Mutating a nanobody against an alphaproteobacterial transposase

The target was a transposase from Alphaproteobacteria, possibly a single domain of it.

Target sequence: MSTRAQIAIQLGPEEWAHVYVHFDGYPAHMLPALARWKPEDILSAREIRQVTPEALDCFSPPRDPRILSRPTREFAHLYMWIGCQWVHVVPQADAPGV

Starting nanobody, numbered sequentially (as is the target) rather than by an antibody scheme: QVQLQESGGGLVQPGGSLRLSCAASGDTSSINLVGWYRQAPGHQRELVAVKVDEDISYYTESVKGRFTISRDNARKMVYLQMNSLKPEDTAVYYCNAITIRYRRRKLDVNNYWGQGTQVTVSS

In silico complex, binder last:
Amino acid sequence: MSTRAQIAIQLGPEEWAHVYVHFDGYPAHMLPALARWKPEDILSAREIRQVTPEALDCFSPPRDPRILSRPTREFAHLYMWIGCQWVHVVPQADAPGV
Amino acid sequence: QVQLQESGGGLVQPGGSLRLSCAASGDTSSINLVGWYRQAPGHQRELVAVKVDEDISYYTESVKGRFTISRDNARKMVYLQMNSLKPEDTAVYYCNAITIRYRRRKLDVNNYWGQGTQVTVSS
């Protein structure tokens, strides 16, 4: 299944790298596959066709990740590295603005 | 360099509510993420909630819709509002703060923890 996603990795205050994933970006595939990879592996890949437990299948040449001030969902799914684990980010409905 | 102190735990009946507070002190300007973890006896510490920014929070599936994390940066406080509590929520709850720096292709992550506050849900 073709489902586009991004992986967001915080580099510092208000600095988030967004690495594109072209195929199979849904959680049932991504979360088990990502468990084999560290954020540095994802950053080094820069632009990914598919994440698998065996390999990061990358674009050639890869584009650089988008750097944004906050994690931003631009495609169907967003994944984040939080401390020591990957999480699927599901936005809260009606999140307070304060 | 960052000190965290939790409060607000206690004994509550199923269906009840508690609000946990976490006071941060020290070099708090370096904190990137704040969150709550919990550990029940005989279990590993598990992630409960993270406040990523004003609009983005993460919750583990078992607490979605019942728990709300919030942050007051001016007062250097983090809160966890816990509603509809269940016996399965019984644990020591830990406040967590994370600093992140990416340099020389290395992600340098430091975790800071409070001492924990006990939450017991029992009838």
């Amino acid at each position: 299944m073709s489902t586009r996603a991004q992986i967001a990795i915080q580099l510092g205050p208000e600095e988030w790298a967004h690495v594109y994933v072209h195929f199979d970006g849904y959680p049932a595939h991504m979360l088990p596959a990502l468990a084999r990879w560290k954020p540095e592996d994802i950053l080094s890949a820069r632009e990914i066709r598919q994440v698998t437990p065996e390999a990061l299948d990358c674009f050639s040449p890869p584009r650089d990740p988008r750097i944004l001030s906050r994690p931003t969902r631009e495609f169907a799914h967003l994944y984040m590295w939080i401390g020591c684990q990957w999480v699927h980010v599901v936005p809260q409905a009606d999140a307070p603005g304060v | 360099q960052v000190q965290l102190q939790e409060s607000g735990g206690g004994l509550v009946q199923p269906g009840g509510s508690l609000r946990l507070s976490c006071a941060a002190s020290g070099d708090t300007s370096s904190i990137n993420l704040v969150g709550w973890y919990r550990q029940a006896p005989g279990h590993q510490r598990e992630l409960v909630a993270v406040k990523v920014d004003e609009d983005i929070s993460y919750y583990t599936e078992s607490v979605k819709g019942r728990f709300t994390i919030s942050r007051d940066n001016a007062r250097k406080m983090v809160y966890l509002q816990m509603n509809s509590l269940k016996p399965e929520d019984t644990a020591v709850y830990y406040c967590n703060a994370i600093t992140i720096r990416y340099r020389r292709r290395k992600l340098d992550v430091n975790n800071y923890w409070g001492q924990g506050t006990q939450v017991t849900v029992s009838s």

Nothing was measured at the bench: all structures and effects on binding were computed.

1. Ile56Trp, in the binder's CDR2, scored level with the starting baseline. Isoleucine had rested on target Pro71. Tryptophan kept that contact, hydrogen-bonded to the proline's backbone and reached target Arg73, Leu78, Met80, Val89, Val90 and Pro91, while binder Val52 lost touch with Pro71. The contacts did not explain why so much extra packing gained nothing, and the mutation was not kept.

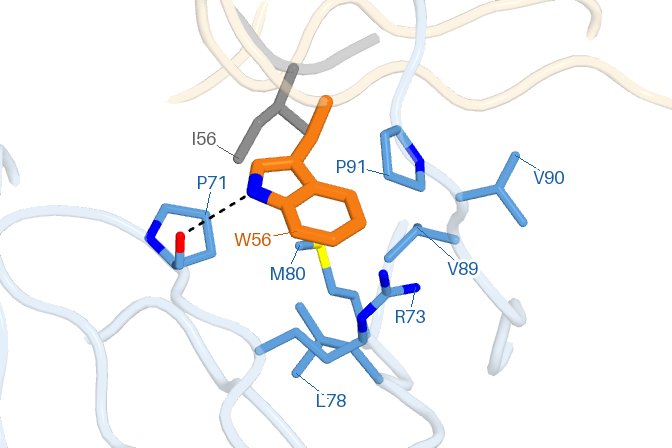
Ile56Trp among target Pro71, Arg73, Met80 and Val89, with the old side chain gray, the new one orange and target residues blue. Only one of the repeated predictions is pictured each time, with dashes for its possible hydrogen bonds; only those that persist from model to model count as bonds in the text.

2. With Ile100Ser and Arg101Phe in CDR3, the modelled interaction got weaker. Ile100 had packed against target Gln10 and Leu11, which the small serine only grazed. Position 101 hardly met the target either way, so lost packing at 100 seemed the likelier cause.

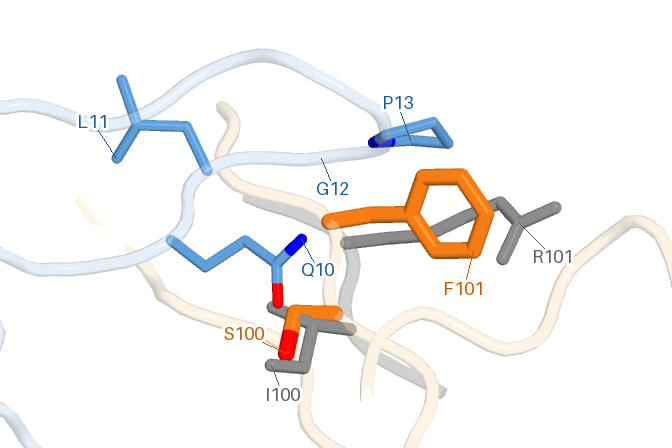
Ile100Ser and Arg101Phe beside target Gln10 through Pro13.

3. Val50His, Tyr58Asp and Tyr102Thr together scored far below the baseline. Val50 had contacted target Ile82, Tyr58 target Val87, and Tyr102 target Leu11 and Leu43. Polar replacements plausibly suited these greasy partners badly, but the variant could not be placed reliably, leaving its contacts unknown.

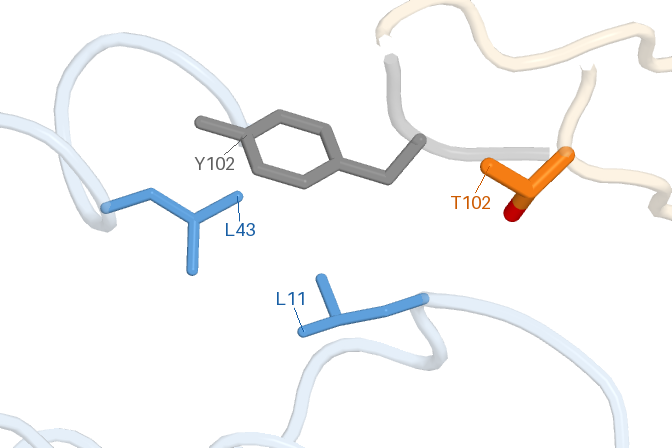
Tyr102Thr overlaid on the earlier pose, near target Leu11 and Leu43.

4. Tyr58Gly, Ile100Met and Leu107Ala made a much poorer predicted binder, with no trustworthy binding position. Glycine removed the ring facing target Val87, alanine shortened the side chain lying on target Pro39 and Glu40, and methionine put a more flexible chain by target Gln10 and Leu11. Any of these could have contributed.

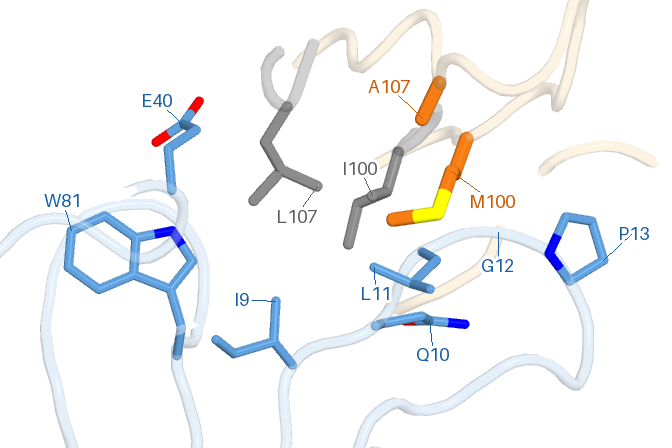
Leu107Ala and Ile100Met overlaid on the earlier pose, with target Gln10, Leu11, Glu40 and Trp81.

5. The combination of Asp55Pro, Ile98Pro and Leu107Ala underperformed badly in silico, and its placement was uncertain. It removed the charge paired with target Arg70 and again trimmed the side chain at target Pro39. Ile98 had only brushed target Gly83, but proline restricts the backbone, so either loop may also have been distorted.

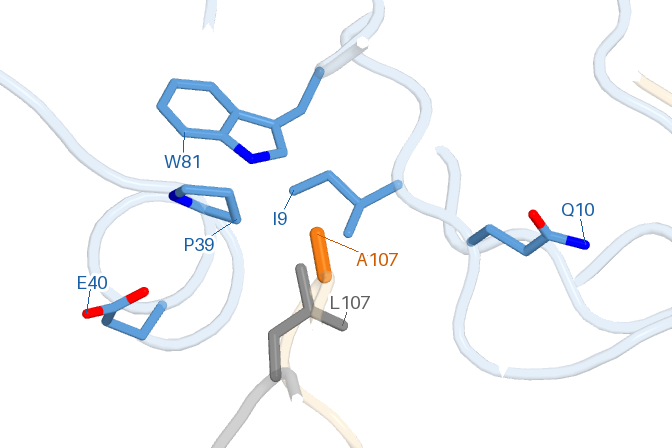
Leu107Ala near target Pro39, Glu40 and Trp81.

6. Val52Trp with Tyr58Met greatly weakened the modelled interaction, and no dependable pose emerged. Val52 had fitted against target Trp16, Pro71 and Met80, where tryptophan may have been too bulky. Losing the aromatic ring beside target Val87 was another possible cause.

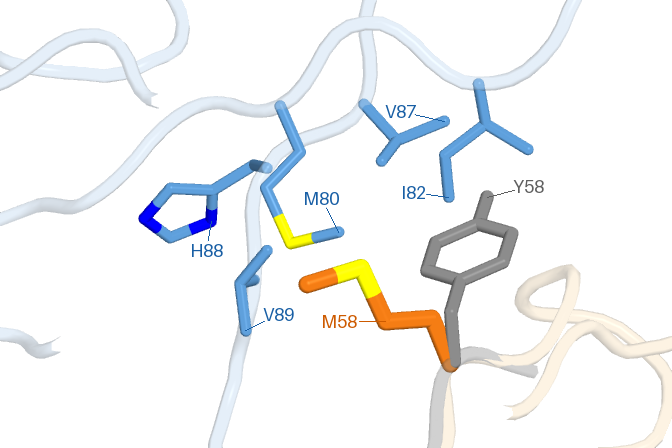
Tyr58Met overlaid on the earlier pose, near target Met80, Ile82 and Val87.

7. Asp53Tyr and Leu107Arg left predicted binding about unchanged and were not carried forward. Tyr53 traded a salt bridge with target Arg70 for packing on Arg70 and Trp16, plus hydrogen bonds to Trp16 and the Pro13 backbone. Arg107 formed a salt bridge with target Glu40, bonded to the Gln10 backbone and lay against Ile9 and Pro39. Binder Tyr59 and Tyr102 lost contact with target Gln92 and Leu43, respectively, so gains and losses may have cancelled.

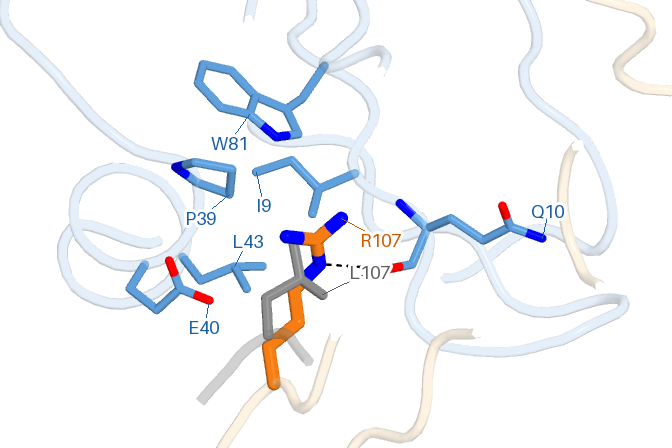
Leu107Arg with target Ile9, Gln10, Pro39 and Glu40.

8. Ile98Gly scored about the same as the baseline, which stayed in place. A faint contact with target Gly83 disappeared, as did binder Tyr59's contact with target Gln92. Neither appeared to matter much in this background.

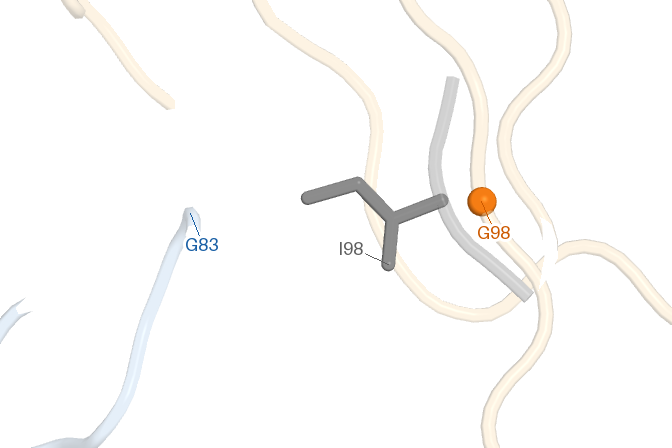
Ile98Gly beside target Gly83.

9. Tyr102Asp plus Arg105Lys gave a far poorer predicted binder, with no credible pose. Arg105 had only skimmed target Glu40, and lysine preserved its charge. Suspicion therefore fell on position 102, where a carboxylate replaced a ring packed against target Leu11 and Leu43, perhaps also unsettling the backbone hydrogen bond to Leu11.

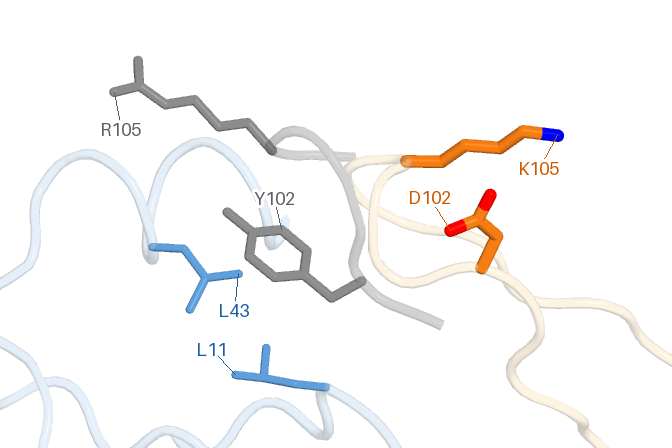
Tyr102Asp and Arg105Lys overlaid on the earlier pose, with target Leu11 and Leu43.

10. Leu33Lys with Asn111His outperformed the baseline in silico, and both were carried forward. In CDR1, Lys33 retained leucine's packing on target Trp16 and added a hydrogen bond to target Gln10, as a long hydrocarbon stem with a polar tip allows. Position 111 made no lasting target contact, so Lys33 was the likelier contributor, though it was not tested alone. Binder Asn32 also bonded to the target Gly12 backbone, while binder Asp53 and Ile56 gained packing on target Pro71 and Met80, respectively.

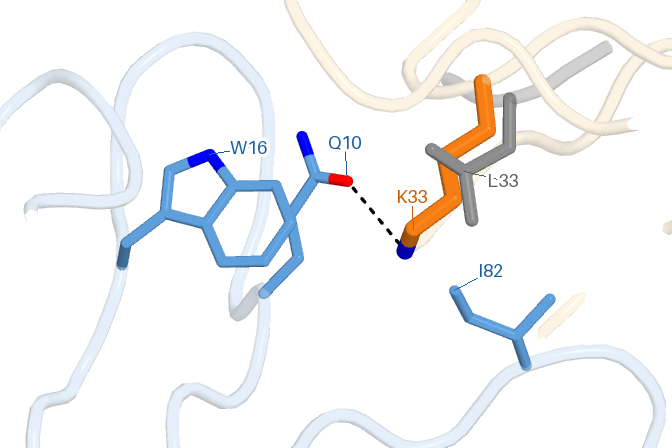
Leu33Lys with target Gln10, Trp16 and Ile82.

11. Adding Asn32Asp, Ile56Trp and Ile100Gln strengthened the modelled interaction and set a new baseline. Asp32 hydrogen-bonded to target Gln10 instead of the Gly12 backbone, and Gln100 exchanged packing on target Gln10 and Leu11 for a bond to the Gln10 backbone. Trp56 made the same broad contacts as in design 1. The pose shifted, bringing binder Asp55 into backbone pairing with target Gln92 and binder Lys33 onto target Ile82, while binder Tyr58 lost target Ile82 and Gln85. Since Trp56 alone had been neutral, the gain probably depended on its companions or the new background.

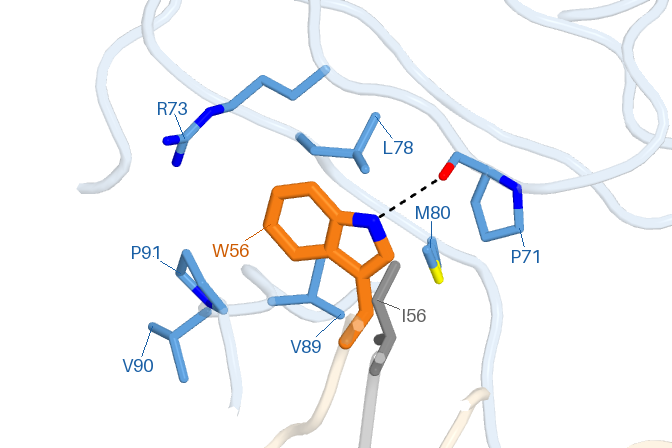
Ile56Trp with target Pro71, Arg73, Leu78, Met80 and Val89 through Pro91.

12. Trp56Phe, Ser57Gly and Tyr58Leu scored far below that baseline. Phenylalanine kept most of the packing but, lacking the indole NH, lost the hydrogen bond to the target Pro71 backbone. Gly57 gave up serine's backbone pairing with target Val90 and its bond to Gln92, while Leu58 still touched target Val87. Lost hydrogen bonds and a more flexible backbone may together have loosened CDR2.

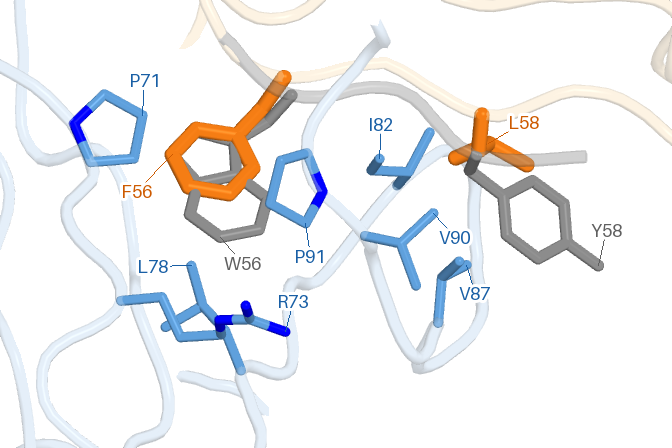
Trp56Phe and Tyr58Leu with target Pro71, Leu78, Val87 and Val90.

13. On its own, Gln100Val made a poorer predicted binder. Valine touched target Gln10 but could not reproduce glutamine's hydrogen bond to its backbone, and binder Leu107 lost contact with target Trp81. In this pose, a long polar side chain seemed more useful than a short hydrophobic one.

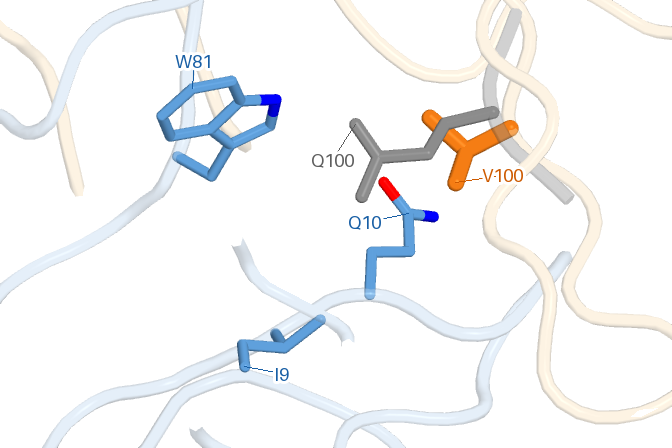
Gln100Val near target Ile9, Gln10 and Trp81.

14. The single mutation Ser57Val scored above the baseline and was kept. Valine preserved the backbone pairing with target Val90 and replaced the hydrogen bond to target Gln92 with packing on both residues. Beta-branched side chains favor extended backbones, so it may also have steadied the pairing that was lost with glycine. Elsewhere, binder Leu47 gained packing on target Gln85, and binder Lys51 lost packing on Gln92.

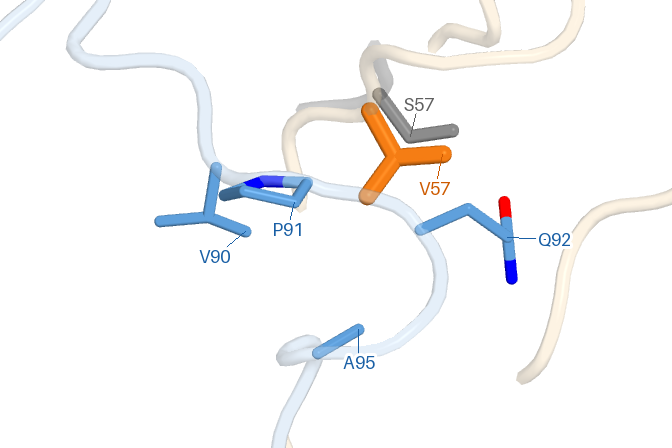
Ser57Val beside target Val90, Pro91 and Gln92.

15. Tyr58Arg with Leu107Ile underperformed in silico. Arg58 still met target Val87, but brought a charge to that hydrophobic contact. Ile107 kept target Pro39 and the backbone hydrogen bond to Glu40, and packed on Glu40 instead of Trp81. Binder Lys33 and Leu47 also lost packing on target Trp16 and Gln85, respectively, so the cost may have been spread across the interface.

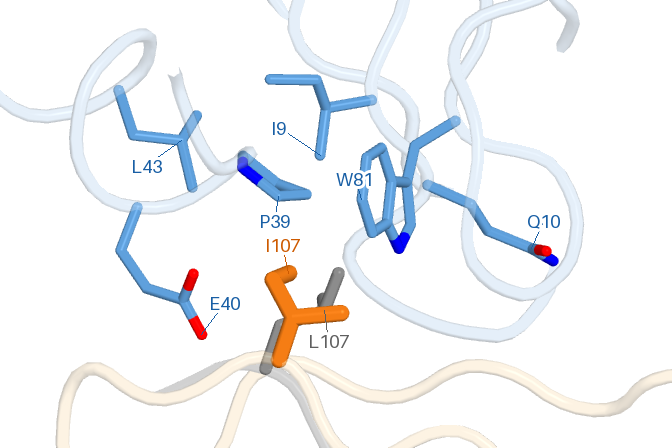
Leu107Ile with target Pro39, Glu40 and Trp81.

16. Lys51Ser, Asp53Ser and Leu107Ile produced a better predicted binder, which became the baseline. Ser51 maintained a hydrogen bond to target Gln92. Ser53 stayed against target Pro71 and bonded to Arg70 through its backbone, replacing the salt bridge. Binder Lys33 moved its hydrogen bond from target Gln10 to the Trp81 backbone. Ile107 made the same contacts as in design 15, hinting that the different outcome came from adding the serines or retaining Tyr58.

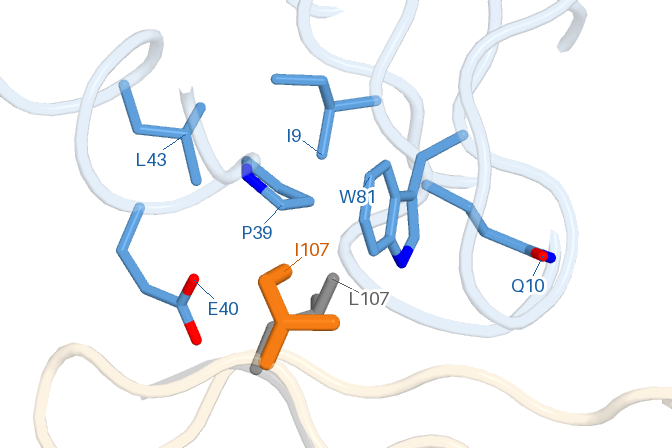
Leu107Ile among target Ile9, Pro39, Glu40 and Leu43.

17. With Tyr58Arg and Ile98Arg, the modelled interaction became much weaker and the binder could not be positioned reliably. Tyr58 had lain on target Val87, and Ile98 by now rested on target Ile82. Two long, charged side chains probably fitted this hydrophobic surface poorly.

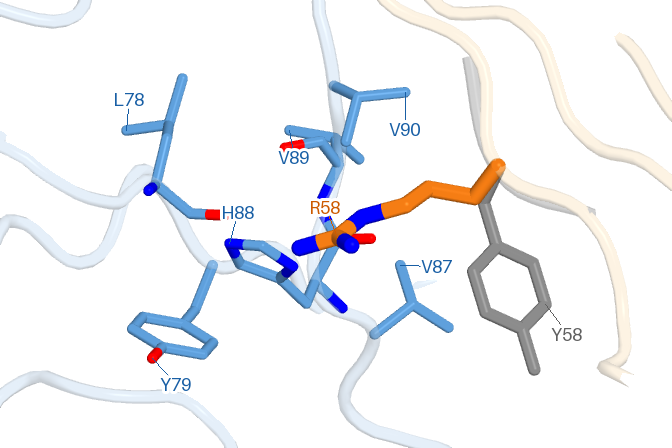
Tyr58Arg overlaid on the earlier pose, near target Leu78 and Val87 through Val90.

18. Tyr58Pro and Val109Thr scored far below the baseline, leaving the pose in doubt. Val109 had been only marginally in contact with target Trp81 and Gly83, and threonine is similar in shape. Proline was the stronger suspect, since it removed the ring from target Val87 and could have disturbed the neighboring backbone pairing with target Val90.

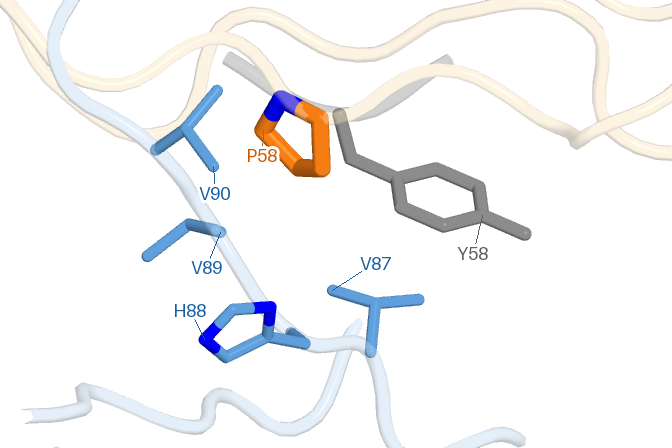
Tyr58Pro overlaid on the earlier pose, beside target Val87 through Val90.

The best overall was design 16, a far better predicted binder than the start, with a confidently modelled interface. It carried Asn32Asp, Leu33Lys, Lys51Ser, Asp53Ser, Ile56Trp, Ser57Val, Ile100Gln and Leu107Ile.

Final sequence: QVQLQESGGGLVQPGGSLRLSCAASGDTSSIDKVGWYRQAPGHQRELVAVSVSEDWVYYTESVKGRFTISRDNARKMVYLQMNSLKPEDTAVYYCNAITQRYRRRKIDVNHYWGQGTQVTVSS

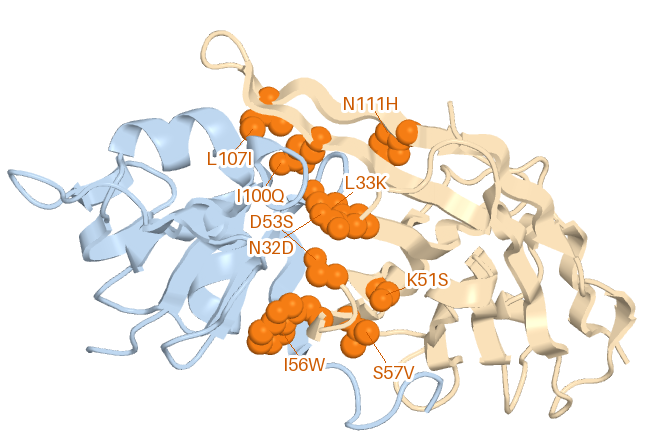
The final complex, with the target pale blue, the binder pale orange and side chains that differ from the start as orange spheres.

Against this target, the predictions favored backbone pairing supported by hydrophobic packing. In the binder's CDR2, that meant Trp56 spread across the target's Pro71, Met80 and Val89 patch, Val57 paired with target Val90, and Asp55 engaging target Arg70 and Gln92. Compact valines at 50 and 52 covered target Ile82 and Trp16, Tyr58 covered target Val87, and serines sufficed at 51 and 53.

Around target Gln10 and Trp81, the favored binder residues were hydrogen-bonding ones: Asp32, Lys33 and Gln100. In CDR3, Tyr102 paired with target Leu11 and packed on Leu43, while a sizeable side chain at 107 covered target Pro39. Of all these preferences, only Val57 over serine and Gln100 over valine were isolated by single mutations.

The predictions argued against replacing binder Tyr58 or Tyr102, putting tryptophan at 52 or alanine at 107, introducing prolines into the contact loops, and swapping hydrophobic side chains for charged ones with no polar partner. Every design with such changes scored below its baseline, although each carried several mutations, so the individual costs remained uncertain.